Q: Which surface does the binder cover? The target is a DUF7793 domain-containing protein from Chloroflexota, possibly just one domain of it, and the design is a 94-residue minibinder.

Target: MAYELEMRDDGILRMAFIGDMDQQDLEAFRQEFDPFLESATEAEPLRVLVDGSRSGKYTSGARKIFVDLYRSLKIGNVALVAAPRYSRVLVGFVLKATGRDNIHLFDSEEEGLAWLRGES

Starting binder: DDLLDFEFRFLAGVARRAIRRARRRIRRIRRGGGGDSDDRDRLRDLVELLADLLDELADVKRELKRKGRLTRDVREAYEIIKDLIEEVKDKARQ

Here is the predicted structure of the unmutated complex.
């Protein structure tokens, strides 16, 4: 498993997950991610672009970590780009579990960024 | 906040819907003398999804068992879905 994490010049956090993901993998990711979350607030929440094109499957432990993470109101809108079919199942689970509707799917990065910027 | 029971029910629901869609595609292919290439592509995608869902259902079932929370209802639902998925995979190869 690998991940990419980059704060963009426009203030959108870009991330990607490559391959299958278990709980240990997500715990490692969280240590790099959490400082960005700590710098966000509910009034100025983190906007996230996720490249889903290389994502694999997630274990139940990893899904639990995603649900716990996305419950935070310091995470705002999340654009998921080019997600494979299985990642879309994960998104459905997370939205149902959190009761939120802040994760939207897009075919292209341009569309996702436009939405995150309020241009769509 | 223990999400395992909810996760199982959610995945099982997705699996049952995907099974129904796969069965409809199989019927269309057989009724139409092979169907169009779109029906075969969608069936292949559904079969791949069902395989992934079965693996995930097995994982959640195993975690429920490890925690001493596996009920008869969950165990029975898993076996029914497993049998249905295997039937769909077999029919998709025909």
């Amino acid at each position: 498993m690998a991940y990419e994490l980059e704060m963009r010049d426009d203030g959108i956090l870009r991330m990607a997950f490559i391959g299958d993901m278990d709980q240990q993998d997500l715990e490692a990711f969280r240590q790099e991610f959490d400082p960005f979350l700590e710098s966000a607030t509910e009034a100025e929440p983190l906007r996230v672009l996720v490249d889903g094109s290389r994502s694999g499957k997630y274990t139940s432990g990893a899904r639990k970590i995603f649900v716990d993470l996305y419950r935070s109101l310091k995470i705002g809108n999340v654009a998921l780009v080019a997600a494979p079919r299985y990642s879309r199942v994960l998104v459905g689970f997370v939205l149902k579990a959190t009761g939120r509707d802040n994760i939207h799917l897009f075919d292209s990065e341009e569309e996702g960024l436009a939405w995150l910027r309020g241009e769509s | 906040d223990d999400l395992l029971d909810f996760e199982f029910r959610f995945l099982a629901g997705v699996a049952r819907r995907a099974i129904r869609r796969a069965r409809r595609r199989i019927r269309r292919i057989r009724r139409g003398g092979g169907g169009d290439s779109d029906d075969r592509d969608r069936l292949r995608d559904l079969v791949e999804l069902l395989a992934d869902l079965l693996d995930e259902l097995a994982d959640v079932k195993r975690e429920l068992k490890r925690k001493g929370r596996l009920t008869r209802d969950v165990r029975e639902a898993y076996e029914i879905i497993k049998d249905l998925i295997e039937e769909v995979k077999d029919k998709a190869r025909q």

A: It covers a patch where the target's helical Val67, Tyr86, Val89, Gly92, Phe93 and Ala97 offer nonpolar surface. Around them lie Ser60 and the positively charged Arg63, Lys64, Arg85 and Lys96, with Lys57 in a loop. The binder meets this patch with its first and second helices. Every structure and every effect on binding described here is computed, not measured.

Q: The starting design is the current lead. What happens if its leucine 49 goes to lysine and its aspartate 59 to asparagine?

A: Computed binding drops sharply. In the lead, both sit on the second helix, where Leu49 rests against the target's Arg85 and Asp59 hydrogen-bonds to the backbone of the target's Ser60. The mutant has no reliable placement, so its contacts are unknown. Lysine may repel Arg85, and asparagine gives up a negative charge on a positive surface, but their effects cannot be separated.

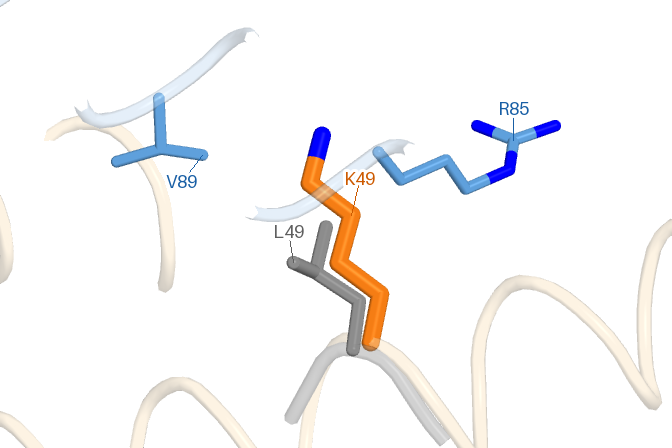
Leucine 49 to lysine near the target's Arg85 and Val89, with the old side chain gray, the new one orange and target residues blue. Only one of the repeated predictions is pictured each time, with dashes for its possible hydrogen bonds; the discussion ignores those that don't recur across predictions.

Q: What about leucine 3 to arginine with glutamate 63 to aspartate?

A: This mutant badly underperforms in silico. The lead's Leu3, on the first helix, lies against the target's Lys64 and Val67, while its Glu63, on the second, only grazes Ser60. The mutant's position is uncertain. A positive charge in a greasy contact beside a lysine is a plausible cause, though the aspartate may contribute.

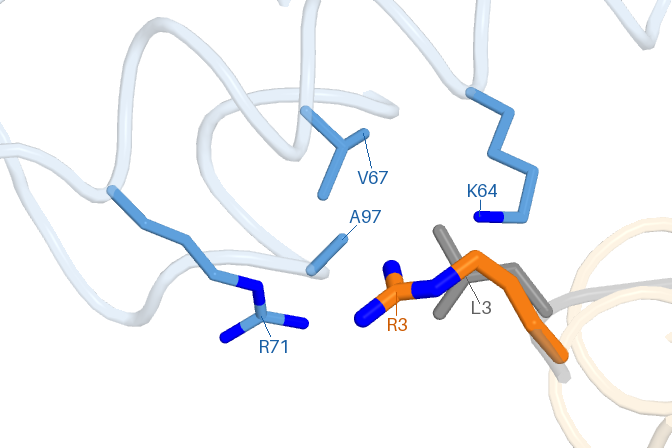
Leucine 3 to arginine, overlaid on the earlier design's pose, with the target's Lys64, Val67, Arg71 and Ala97.

Q: And leucine 49 to alanine with aspartate 59 to histidine?

A: The modelled interaction gets much weaker, and no dependable complex emerges. Alanine offers less surface to the target's Arg85, and histidine puts a bulky, mostly neutral ring where a carboxylate meets the Ser60 backbone. Either could matter.

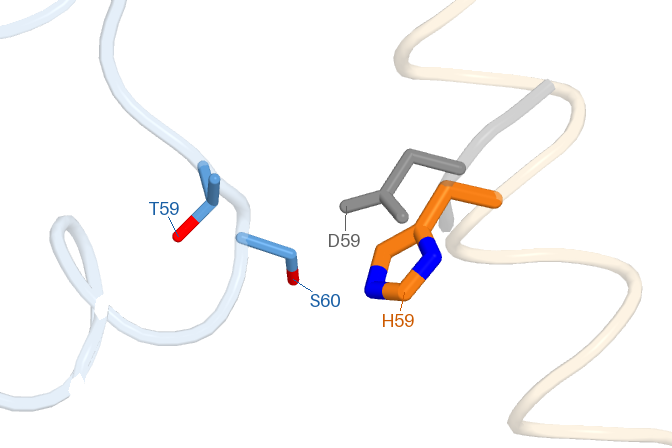
Aspartate 59 to histidine beside the target's Thr59 and Ser60.

Q: What does aspartate 59 to glutamate do alone?

A: Computed binding stays about level, so the lead is unchanged. The longer side chain loses the backbone hydrogen bond and merely brushes the target's Ser60. That bond therefore seems dispensable here, at least when the negative charge remains.

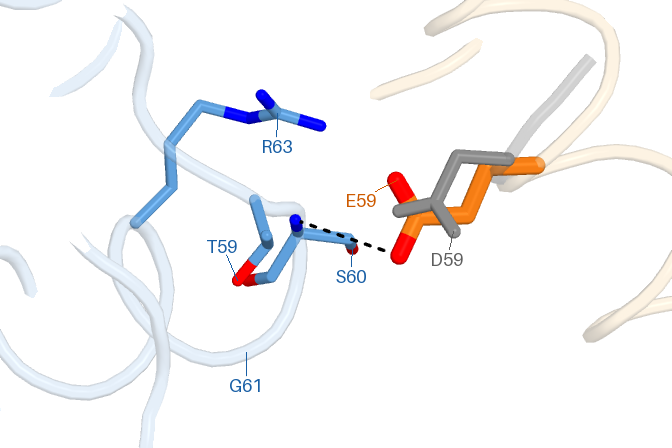
Aspartate 59 to glutamate with the target's Thr59, Ser60, Gly61 and Arg63.

Q: How about phenylalanine 6 to methionine and phenylalanine 10 to leucine?

A: The pair is predicted to destabilize the complex severely. On the lead's first helix, Phe6 lies against the target's Phe93, Lys96 and Ala97, and Phe10 covers Gly92 and Phe93. The mutant cannot be placed with confidence. Both replacements are hydrophobic, which suggests that the size or flat shape of at least one ring matters.

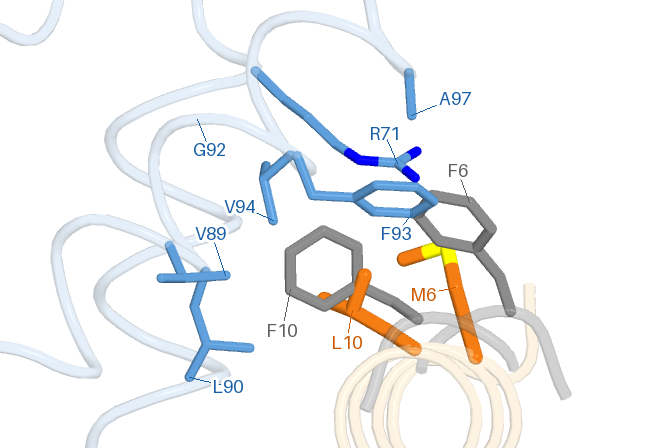
Phenylalanine 6 to methionine and phenylalanine 10 to leucine, with target residues including Val89, Gly92, Phe93 and Ala97.

Q: What if leucine 49 becomes glutamate?

A: The modelled interaction hardly shifts, and the lead stays. Glu49 leans on the target's Arg85 as leucine does, while the binder's Asp52 gains a salt bridge with Arg85 and a hydrogen bond to Tyr86. The position evidently tolerates an acid, but the added polar contacts bring no net predicted gain.

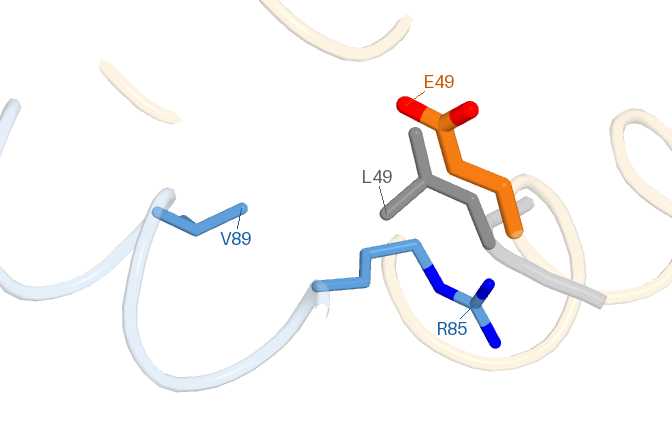
Leucine 49 to glutamate near the target's Arg85 and Val89.

Q: Next, glutamate 7 to aspartate with valine 14 to serine?

A: Computed binding goes down steeply. The lead's Glu7, on the first helix, forms a salt bridge with the target's Arg63 and also touches Ser60 and Phe93. Val14, two turns along, just skims Val89. The mutant's contacts are unresolved, but aspartate shortens the reach of the charge and serine removes a little nonpolar surface. This pair alone cannot say which is responsible.

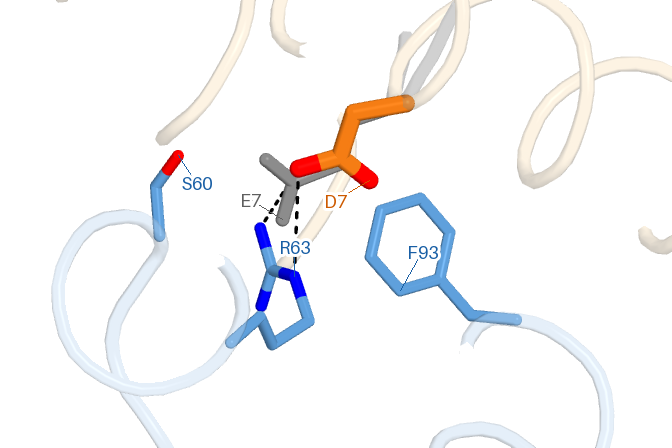
Glutamate 7 to aspartate with the target's Ser60, Arg63 and Phe93.

Q: And leucine 4 to alanine with leucine 49 to methionine?

A: That combination is expected to hurt. In the lead, Leu4 has only a glancing contact with the target's Ser60, and methionine would keep a nonpolar chain near Arg85. The mutant has no trustworthy pose, and the old contacts offer no clear explanation.

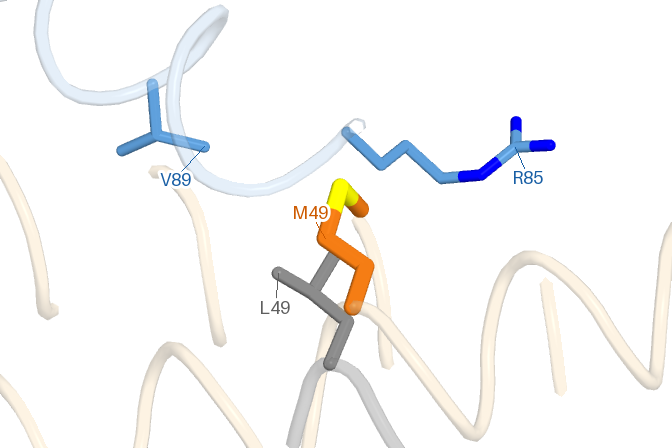
Leucine 49 to methionine near the target's Arg85 and Val89.

Q: What about glutamate 7 to aspartate by itself?

A: The modelled interaction gets far weaker, so this mutation is enough for a large loss without serine 14. Again the binder has no settled position. Aspartate keeps the charge but is one methylene shorter, so the inference is that position 7 needs glutamate's length to reach the target's Arg63 while lying against Phe93.

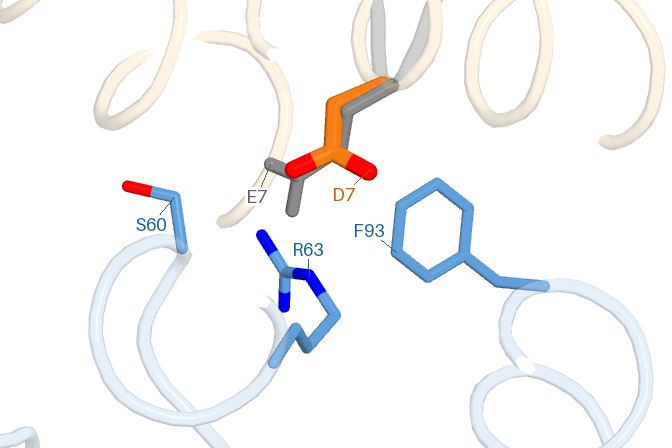
Glutamate 7 to aspartate, overlaid on the earlier design's pose, with the target's Ser60, Arg63 and Phe93.

Q: How do phenylalanine 6 to tryptophan and arginine 21 to glutamate fare?

A: They underperform in silico. The lead's Arg21, on the first helix, sits near the target's like-charged Arg85, so reversing it looks sensible on paper. Tryptophan, however, may be too large for Phe6's place against Phe93, Lys96 and Ala97. With no reliable pose and both mutations made together, that remains a guess.

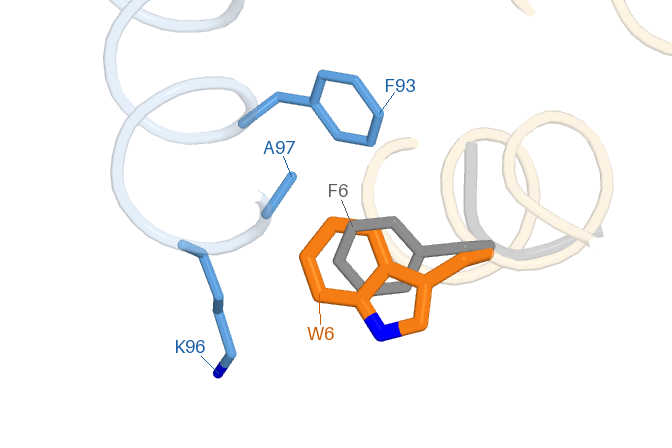
Phenylalanine 6 to tryptophan beside the target's Phe93, Lys96 and Ala97.

Q: And leucine 49 to alanine with glutamate 56 to lysine?

A: Computed binding goes down. The lead's Glu56, on the second helix, pairs with the target's Arg63 and rests on Tyr86. Lysine would turn that attraction into repulsion, while alanine trims the contact with Arg85. Both are reasonable suspects, and the mutant's placement is too uncertain to check.

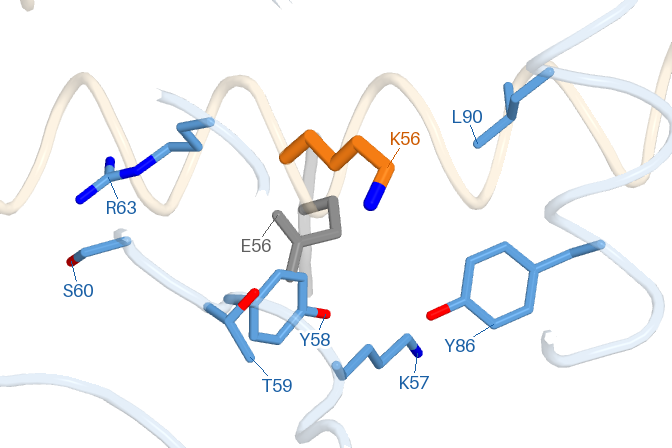
Glutamate 56 to lysine among target residues including Lys57, Arg63, Tyr86 and Leu90.

Q: What happens with leucine 3 to phenylalanine and glutamate 56 to valine?

A: The modelled interaction gets stronger, and this mutant becomes the current lead. Phe3 keeps leucine's contacts with the target's Lys64 and Val67 and also reaches Phe93. Val56 gives up the Arg63 salt bridge but stays against Tyr86, and the binder's Val14 now settles onto Val89. Fuller nonpolar packing probably explains the gain, though neither mutation can take sole credit. Position 56 clearly need not be acidic in this setting.

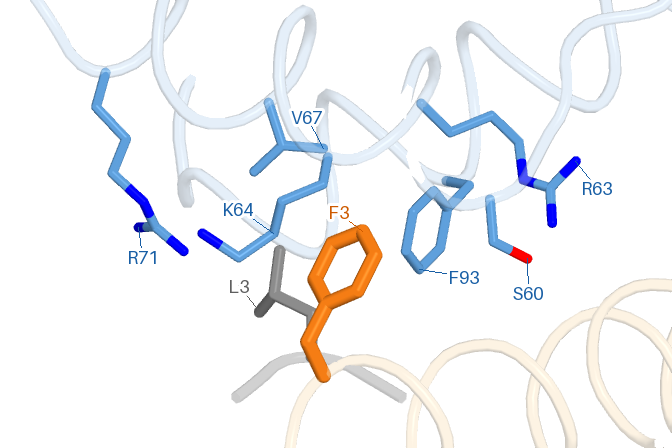
Leucine 3 to phenylalanine with target residues including Lys64, Val67 and Phe93.

Q: On that lead, what about phenylalanine 6 to leucine and phenylalanine 10 to asparagine?

A: These are expected to hurt a great deal, and the mutant finds no convincing pose. The lead's rings together cover the target's Gly92, Phe93, Lys96 and Ala97. Leucine is smaller, and asparagine is both smaller and polar. As with the methionine and leucine pair, losing both rings probably leaves this surface poorly covered.

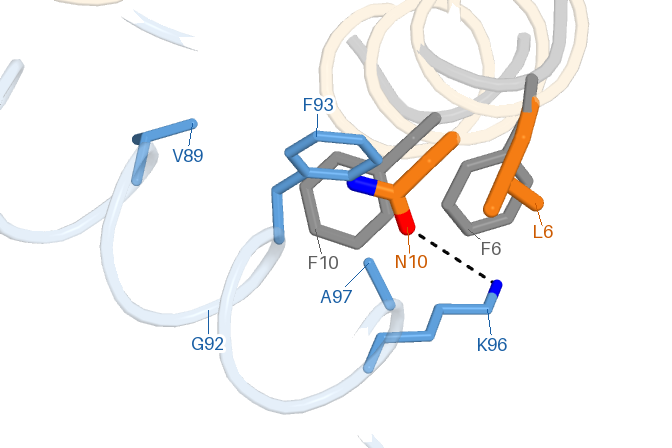
Phenylalanine 6 to leucine and phenylalanine 10 to asparagine, with the target's Val89, Gly92, Phe93, Lys96 and Ala97.

Q: And aspartate 55 to leucine?

A: It makes no real difference in silico, so the lead keeps aspartate. On the second helix, Asp55 forms a salt bridge with the target's Lys57, whereas leucine packs against that residue. Lysine has both a charged tip and a hydrocarbon stem, so one kind of contact may simply substitute for the other.

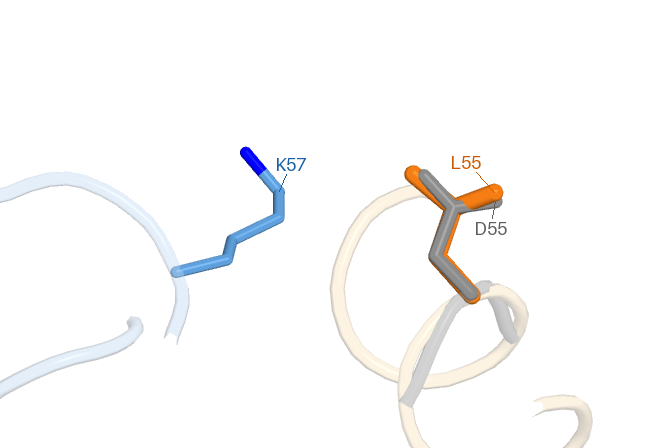
Aspartate 55 to leucine beside the target's Lys57.

Q: What does leucine 11 to phenylalanine do?

A: Computed binding goes up sharply, making this the current lead. Leu11, on the first helix, hardly reaches the target's Val89, but Phe11 presses against Arg63, Val89 and Phe93. The binder's Glu7 also gains a hydrogen bond to Ser60 and stops packing against Arg63, though it keeps their salt bridge. The ring probably fills space that leucine leaves open, and here the gain belongs to a single mutation.

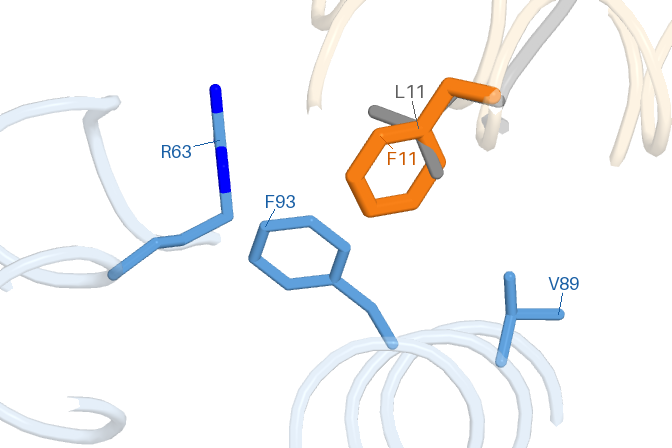
Leucine 11 to phenylalanine with the target's Arg63, Val89 and Phe93.

Q: How about aspartate 45 to glutamate?

A: The modelled interaction is essentially unchanged, and the lead stands. In this lead, Asp45 on the second helix meets the target's Arg85 through packing, a backbone hydrogen bond and a salt bridge. Glutamate retains only the salt bridge, suggesting that the exact fit matters little here.

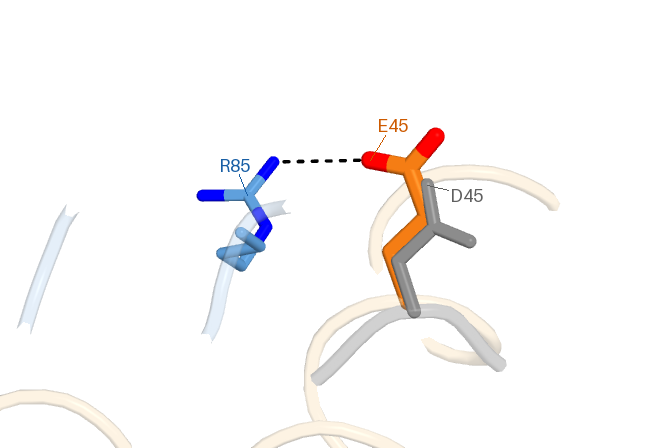
Aspartate 45 to glutamate beside the target's Arg85.

Q: And alanine 18 to glutamate with aspartate 59 to glutamate?

A: Together they are predicted to stabilize the complex, and the mutant becomes the current lead. Ala18, on the first helix, has no lasting target contact, whereas Glu18 forms a salt bridge with Arg85. Glu59 keeps the Ser60 backbone hydrogen bond and Arg63 salt bridge that Asp59 makes by this stage, and adds packing against the target's Thr59 and Ser60. Glu59 alone leaves computed binding level in the starting design, which hints at Glu18, but its contacts differ here and it may contribute too.

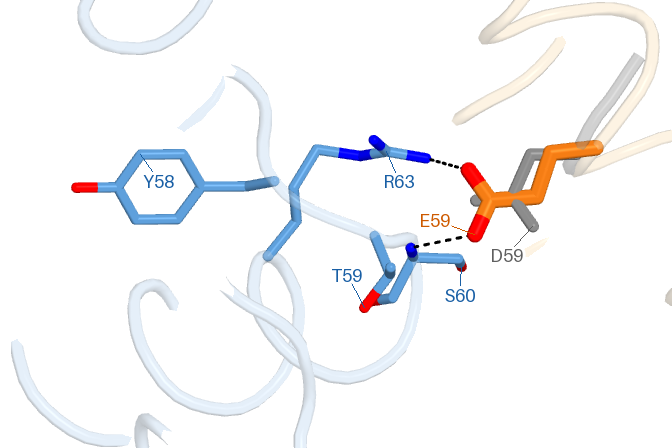
Aspartate 59 to glutamate with the target's Tyr58, Thr59, Ser60 and Arg63.

Q: What about phenylalanine 3 to tryptophan and glutamate 7 to tyrosine?

A: The modelled interaction gets much weaker, leaving the binder without a credible placement. Tyrosine cannot replace Glu7's salt bridge with the target's Arg63 and may disturb its hydrogen bond to Ser60. Tryptophan may crowd Phe3's spot against Lys64, Val67 and Phe93. The aspartate result makes position 7 a likely cause, without clearing tryptophan.

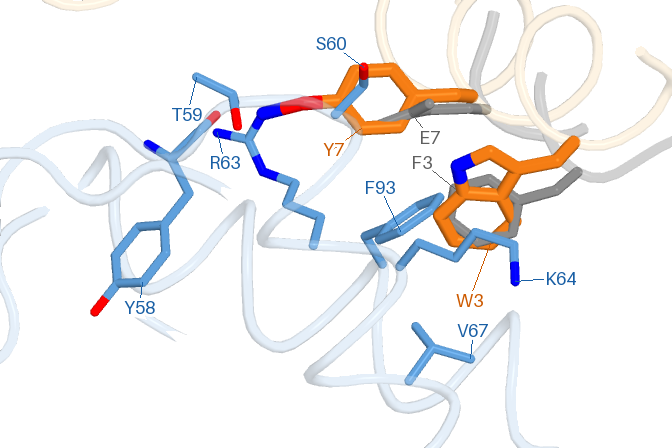
Phenylalanine 3 to tryptophan and glutamate 7 to tyrosine, with target residues including Ser60, Arg63, Lys64, Val67 and Phe93.

Q: Which design comes out best overall?

A: The current lead, which far outperforms the start in silico and has a confidently predicted interface. It carries leucine 3 to phenylalanine, leucine 11 to phenylalanine, alanine 18 to glutamate, glutamate 56 to valine and aspartate 59 to glutamate.

Final binder: DDFLDFEFRFFAGVARREIRRARRRIRRIRRGGGGDSDDRDRLRDLVELLADLLDVLAEVKRELKRKGRLTRDVREAYEIIKDLIEEVKDKARQ

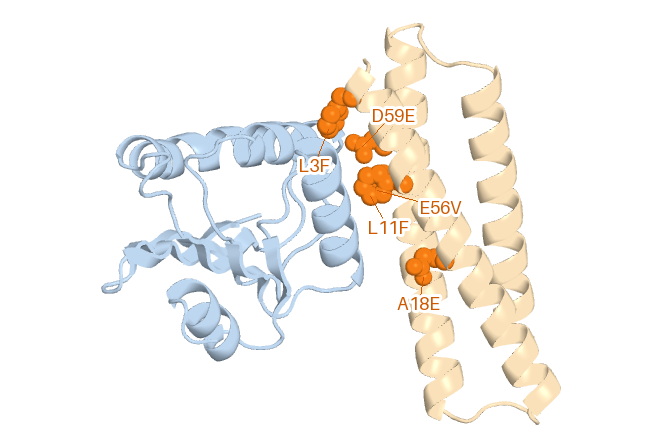
The whole final complex, with the target pale blue, the binder pale orange and side chains that differ from the start as orange spheres.

Q: So what does this target want from a binder?

A: The predictions favor phenylalanines at binder positions 3, 6, 10 and 11, gathered around the target's Phe93, with the clearest individual evidence at 11. Valines at 14 and 56 extend the nonpolar contact to Val89 and Tyr86. Among these sit acids facing the target's positive residues: Glu7 and Glu59 at Arg63, Glu18 at Arg85, and Asp52 at Lys57. There is latitude at 45 for either acid, at 49 for leucine or glutamate, and at 55 for aspartate or leucine.

The predictions argue most directly against shortening Glu7. They also disfavor tyrosine at 7, losing the rings at 6 and 10, tryptophan at 3 or 6, positive charges at 3, 49 or 56, and giving up the acid at 59, though each of those warnings rests on paired mutations.